# Reworking an antibody interface with a Catovirus GIY-YIG domain protein

The starting design was an antibody Fv that sat against the C-terminal portion of its target, a GIY-YIG endonuclease homologous superfamily domain-containing protein from Catovirus. Nothing was assayed: every structure and every effect on binding here was a model's prediction.

Target: MENIIENQWSCYILKSLNPLYQNRTYVGSTNSVKRRIRQHNGNLTGGARATSIMRPNEFMCVLTGFPNKISALRCEWLLKHPNGTRKGNEKYSGIIGKINGVNYLLTQSEKWKLRSENCNIKIWIKEDLVGYLDINTFGNNIEVFLC

Starting Fv: VH: QVQLVQSGAEVKKPGSSVKVSCKASGGTFDDYAIGWVRQAPGQGLEWVGSVFPGNGAPNYARKFQGRVTITADKSSNIAYMELTSLRFEDTAVYYCARIDTSKGNDDDRDLGSYMDVWGQGTTVTVSS VL: QSALTQPPSASGSPGQSVTISCTGTYNVFTKYNLVSWYQQHAGKVPKLMIFEDSKRPSGVPDRFSGSKSGNTASLTVSGLQAEDEADYYCSSLAIRRNRIVFGGGTKLTVL

Numbering is sequential along each chain, with no antibody scheme applied. Heavy-chain CDR-H3 covered target Val130 to Asn136, and CDR-H2 lay along target Thr137 to Asn140. Light-chain CDR-L3 met target Ile135 and the strand around Val144, while CDR-L1 touched target Asp128. Each step was built on, and compared with, the best design so far, called the reference.

## CDR-H3 at target Asn136

Step 1 combined heavy-chain T101Q and D106G. Thr101 had rested against target Asn136, while Asp106 had no steady partner. When the pair was modeled, the complex was stabilized, and this design became the reference.

Gln101 hydrogen-bonded to the backbone of target Leu133, Ile135 and Asn136 and lay against Asp134. Gly106 only grazed target Tyr132, and light-chain Asn98 lost its contact with target Asn136. Glutamine's longer, amide-tipped side chain probably reached backbone groups that threonine could not, though this step alone did not separate the two changes.

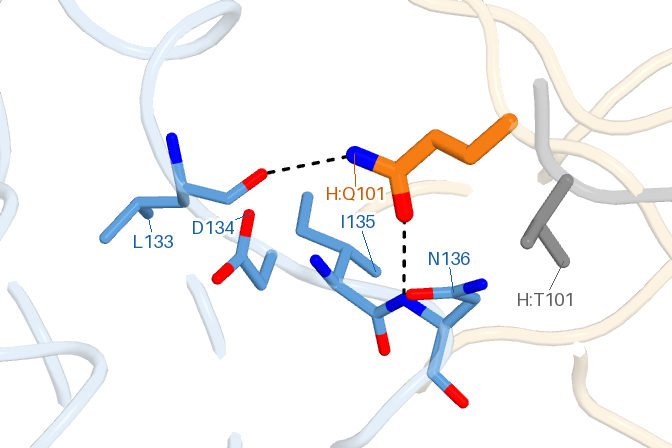
Heavy-chain T101Q beside target Leu133 to Asn136, with the old side chain gray, the new one orange and target residues blue. In every panel, a dashed line is a polar contact in that particular model; the description keeps to bonds found in a majority of the models.

## CDR-H2 and CDR-L3 along the target's loop and strand

Step 2 made heavy-chain F52H, P58Q and K103H. Phe52 had leaned on target Thr137, Pro58 had shared a backbone hydrogen bond with target Asn140, and Lys103 had formed a salt bridge with target Asp134. The predicted consequence was greatly weakened binding, and the reference stayed.

The model could not place this Fv reliably, so there were no new contacts to interpret. Histidine, short and mostly uncharged, may have been a poor substitute for lysine, and losing proline may have loosened CDR-H2.

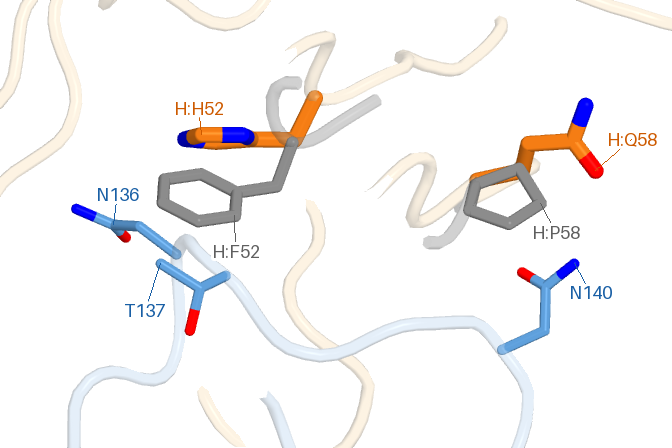
Heavy-chain P58Q and F52H with target Asn136, Thr137 and Asn140.

Step 3 joined heavy-chain N55G to light-chain I95L and R96K. Asn55 had hydrogen-bonded to the backbone of target Thr137, and Ile95 had touched target Val144. Arg96 had held the target strand through a salt bridge to Glu143, a backbone bond to Val144 and contact with Phe145. The changes hurt predicted binding badly and were dropped.

No dependable pose emerged. Even conservative swaps alter branching and hydrogen-bond geometry, which might have mattered along the strand, but the lost asparagine side chain was also a suspect.

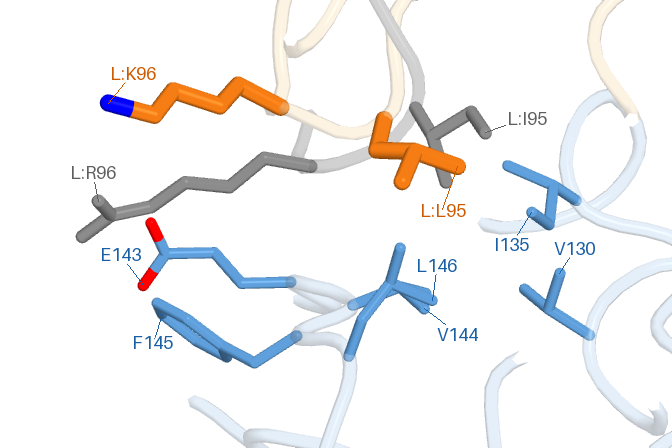
Light-chain I95L and R96K near target Ile135 and Glu143 to Leu146.

## CDR-H3 at target Gly131 and Tyr132

Step 4 brought in heavy-chain I99V, G104A and N105T. Ile99 had brushed target Asn136, and the other two had made no lasting contact. With these introduced into the reference, predicted binding improved, and all three were carried forward.

Ala104 settled against target Gly131 and Tyr132 and made a backbone-to-backbone hydrogen bond with Gly131. Val99 remained marginal, and Thr105 found no steady partner. Alanine restricts the backbone more than glycine and may have steadied the loop, although its contribution was not isolated.

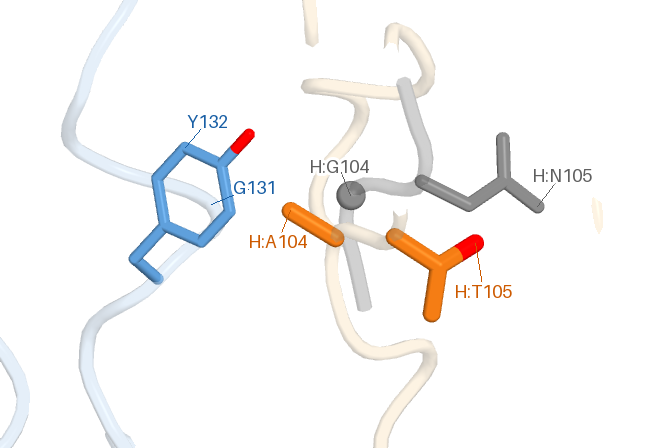
Heavy-chain G104A and N105T with target Gly131 and Tyr132.

## The flanks of the site

Step 5 tried heavy-chain A57L and N59H with light-chain Y32N. Ala57 had skimmed target Thr137 and Gly139, Asn59 had bonded to the backbone of target Phe138 and touched Gly139, and Tyr32 had lain against target Glu127. The model said the interface was much weaker, so none was kept.

Leu57 reached target Thr107, and Asn32 still touched target Glu127. His59 met target Gly139 and Asn140 but lacked the Phe138 bond. The backbone bonds of heavy-chain Pro58 and Ala104 vanished, as did the Lys103 salt bridge. Extra bulk in CDR-H2 may have shifted the whole Fv.

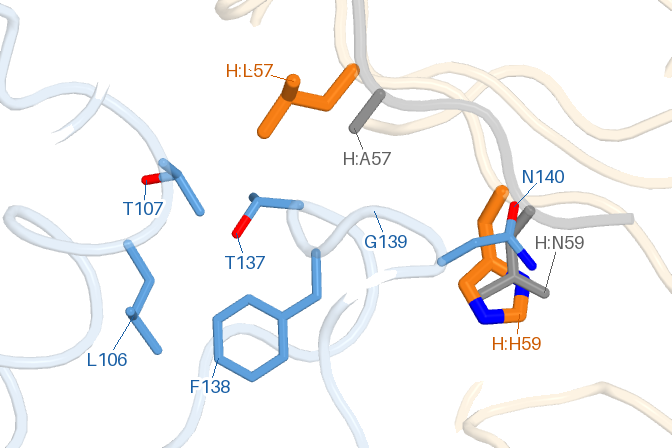
Heavy-chain N59H and A57L with target Thr107 and Thr137 to Asn140.

Step 6 grouped heavy-chain D31Y and R109V with light-chain Y32N. Asp31 had no regular contact, while Arg109 and Tyr32 had touched target Asp128 and Glu127, respectively. When these were modeled, the complex was strongly destabilized, and the reference stood.

The Fv's placement was too uncertain to read. Removing a positive charge beside an acidic patch was one plausible cost. Y32N had now appeared in two poorer designs, but never alone.

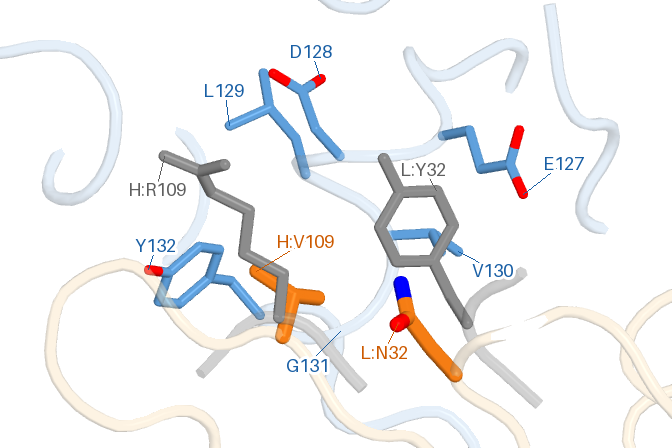
Heavy-chain R109V and light-chain Y32N with target Glu127 to Tyr132.

## The center, around target Ile135

Step 7 paired heavy-chain A33P with Q101A. Ala33 had touched target Asn136, and Gln101 had bonded to the target backbone at Leu133, Ile135 and Asn136. The computed consequence was far weaker binding, and the pair was discarded.

The model gave no trustworthy arrangement. Alanine cannot supply glutamine's side-chain hydrogen bonds, and proline may also have distorted CDR-H1.

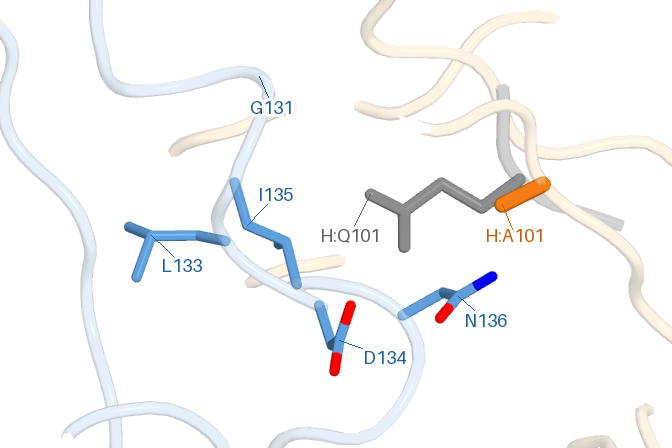
Heavy-chain Q101A with target Gly131 and Leu133 to Asn136.

Step 8 was heavy-chain L111F alone. Leu111 had covered target Val130, Gly131 and Ile135. The change helped predicted binding and entered the reference.

Phe111 covered the same residues, while nearby heavy-chain Arg109 gained hydrogen bonds to target Tyr132 and the backbone of Asp128, and came to rest on Tyr132. A broad ring probably suited this nonpolar patch, where glycine leaves room, and may have helped position the arginine.

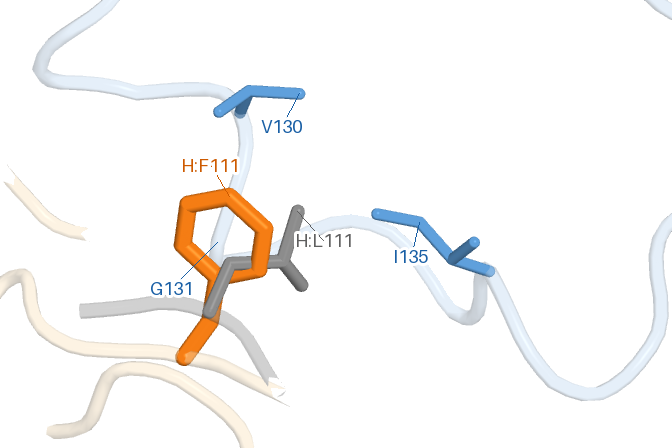
Heavy-chain L111F with target Val130, Gly131 and Ile135.

Step 9 was heavy-chain K103R. Lys103 had touched target Tyr132 and paired with Asp134. With arginine introduced, predicted binding was essentially unchanged, and the reference kept lysine.

Arg103 preserved the salt bridge. Light-chain Ile95 picked up target Leu146, while heavy-chain Gln101 lost contact with target Asp134. Either long, positive side chain apparently served here.

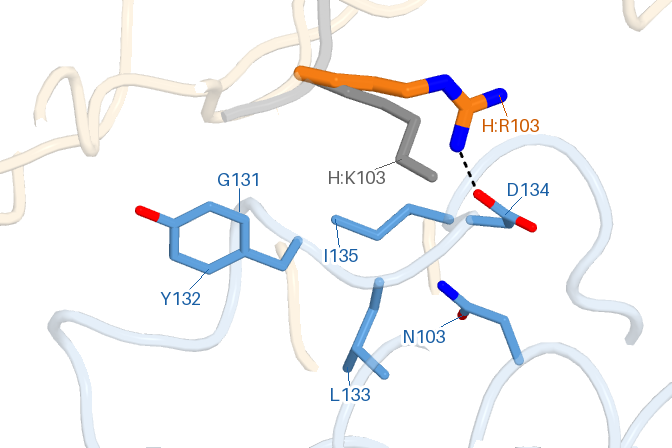
Heavy-chain K103R with target Tyr132, Asp134 and their neighbors.

## CDR-L1 and the residues facing target Asn136

Step 10 combined heavy-chain S113G with light-chain T30P and Y32M. Ser113 had grazed target Asn136, Thr30 had touched target Leu146, and Tyr32 had covered target Glu127 and Asp128. According to the model, the interface weakened sharply, and the set was rejected.

None of the new residues held a steady contact. Light-chain Lys31 gained a salt bridge to target Glu127, but heavy-chain Arg109 lost its bonds to target Asp128, and heavy-chain Val99 lost the backbone bond it had by then formed with target Asn136. Altered loop shapes may have disturbed these neighbors.

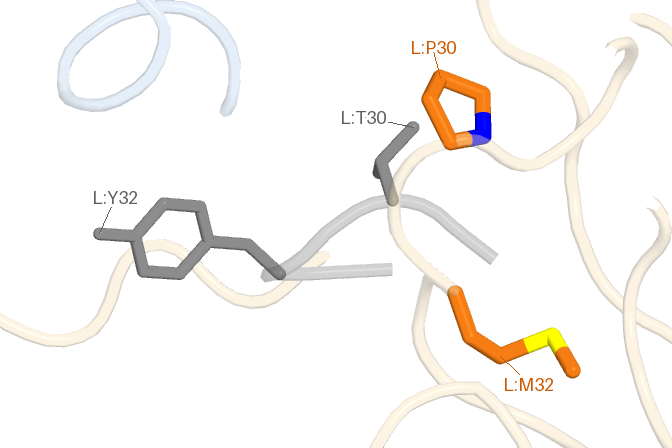
Light-chain Y32M and T30P, with the old binder laid onto the new pose and no target residue near enough to draw.

Step 11 made heavy-chain Q101Y, K103G and R109P. Gln101 had gripped the target backbone, Lys103 had paired with target Asp134, and Arg109 had bonded to target Asp128 and Tyr132. Once modeled, the complex was severely destabilized, so the reference remained.

Tyr101 merely rested on target Asn136, Gly103 had no steady partner, and Pro109 touched target Gly131. Even light-chain Arg96 lost its backbone bond to target Val144. Stripping so much polar chemistry from CDR-H3 likely explained the loss, with each change's share unknown.

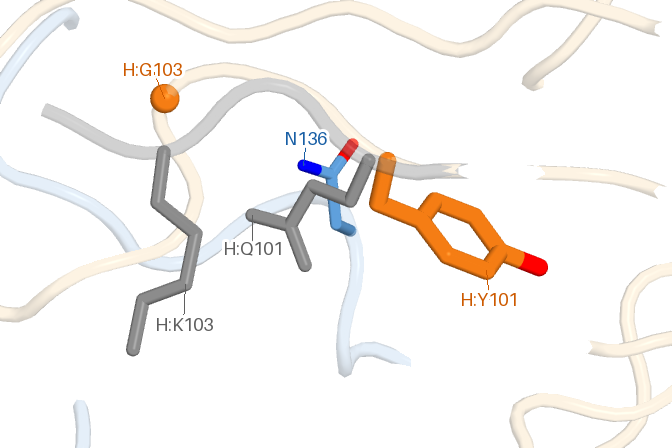
Heavy-chain Q101Y and K103G near target Asn136, with the old binder overlaid on the new pose.

Step 12 was the lone reversion, heavy-chain Q101T. Gln101 had bonded to the backbone of target Leu133, Ile135 and Asn136. The expected consequence was much weaker binding, and glutamine stayed.

Thr101 reached only target Asn136, touching it and bonding through its own backbone. The heavy-chain Lys103 salt bridge and Val99 backbone bond also disappeared. This comparison isolated position 101 and suggested that glutamine both engaged the target and held its neighbors in place.

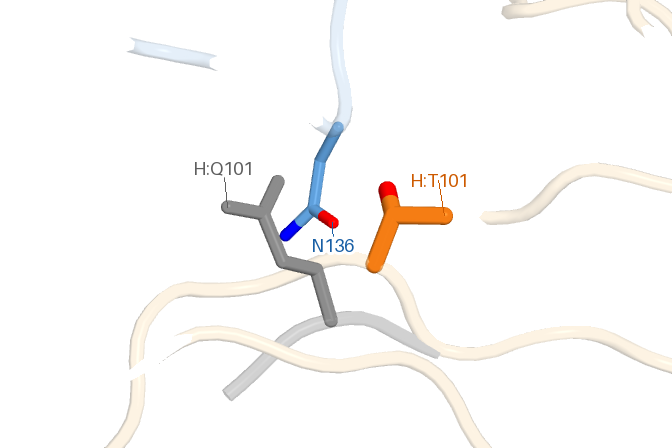
Heavy-chain Q101T near target Asn136, with the old binder superimposed on the new pose.

Step 13 paired heavy-chain Q101Y with S113N. Gln101 had spanned target Leu133 to Asn136, while Ser113 had only just reached Asn136. The changes hurt modeled binding greatly and were not retained.

Asn113 hydrogen-bonded to target Asn136, but Tyr101 simply leaned on that residue, and heavy-chain Val99 and Ala104 lost their backbone bonds. A bulky ring probably could not reproduce the amide's fit.

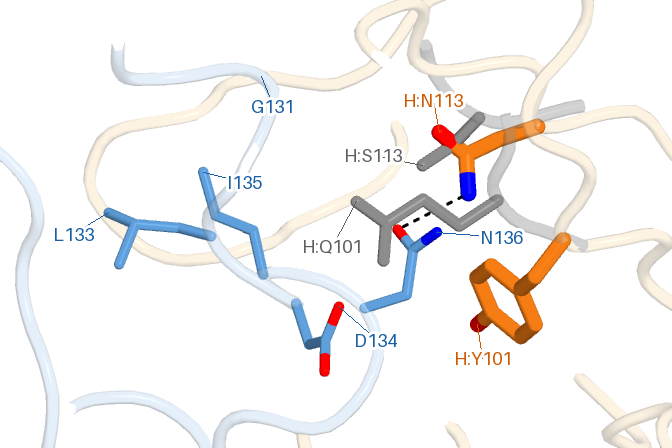
Heavy-chain Q101Y and S113N with target Gly131 and Leu133 to Asn136.

Step 14 was heavy-chain S113T, at the serine lightly touching target Asn136. When it was introduced into the reference, predicted binding weakened, so serine stayed.

Thr113 made the same glancing contact, and light-chain Ile95 gained target Leu146. The contacts did not explain the decline.

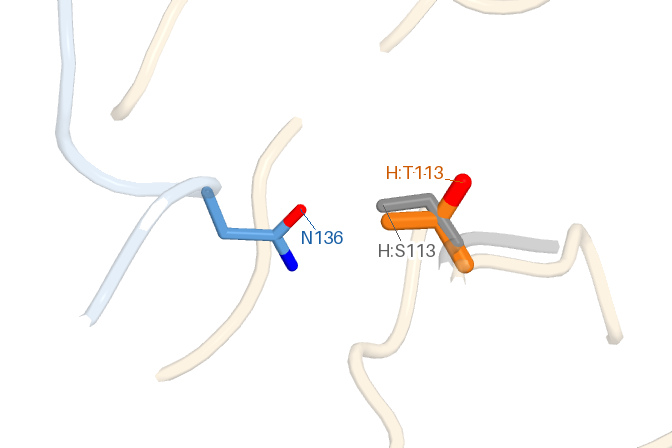
Heavy-chain S113T with target Asn136.

## The whole interface

The best design came from step 8 and carried heavy-chain I99V, T101Q, G104A, N105T, D106G and L111F, with the light chain unchanged. It was predicted to bind far better than the start, through a confidently modeled interface.

Final Fv: VH: QVQLVQSGAEVKKPGSSVKVSCKASGGTFDDYAIGWVRQAPGQGLEWVGSVFPGNGAPNYARKFQGRVTITADKSSNIAYMELTSLRFEDTAVYYCARVDQSKATGDDRDFGSYMDVWGQGTTVTVSS VL: QSALTQPPSASGSPGQSVTISCTGTYNVFTKYNLVSWYQQHAGKVPKLMIFEDSKRPSGVPDRFSGSKSGNTASLTVSGLQAEDEADYYCSSLAIRRNRIVFGGGTKLTVL

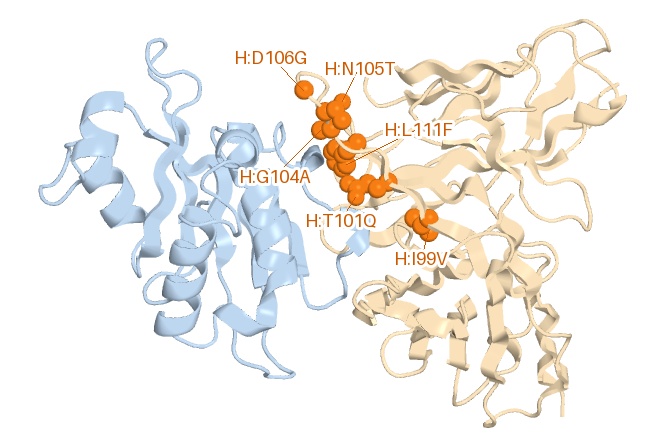
The final complex, with the target pale blue, the binder pale orange and side chains that differ from the start as orange spheres.

The predictions favored a CDR-H3 that hydrogen-bonded to the target's exposed backbone and covered the adjacent nonpolar patch. The clearest preferences were heavy-chain Gln101, with its amide facing target Leu133 to Asn136, and an aromatic heavy-chain Phe111 over target Val130, Gly131 and Ile135. Heavy-chain position 103 accepted lysine or arginine opposite target Asp134, and position 113 preferred serine to threonine.

Support for the rest came from contacts and grouped changes. In the heavy chain, it pointed to a small Ala104 at target Gly131, a positive Arg109 at target Asp128, and Phe52, Asn55, Pro58 and Asn59 along target Thr137 to Asn140. In the light chain, it pointed to an aromatic Tyr32 at the acidic edge, with nonpolar Ile95 and positive Arg96 against target Val144 and Glu143.

The predictions disfavored replacing heavy-chain Gln101, along with combinations that removed CDR-H3's positive charges, introduced prolines or remodeled CDR-H2 and the light-chain loops.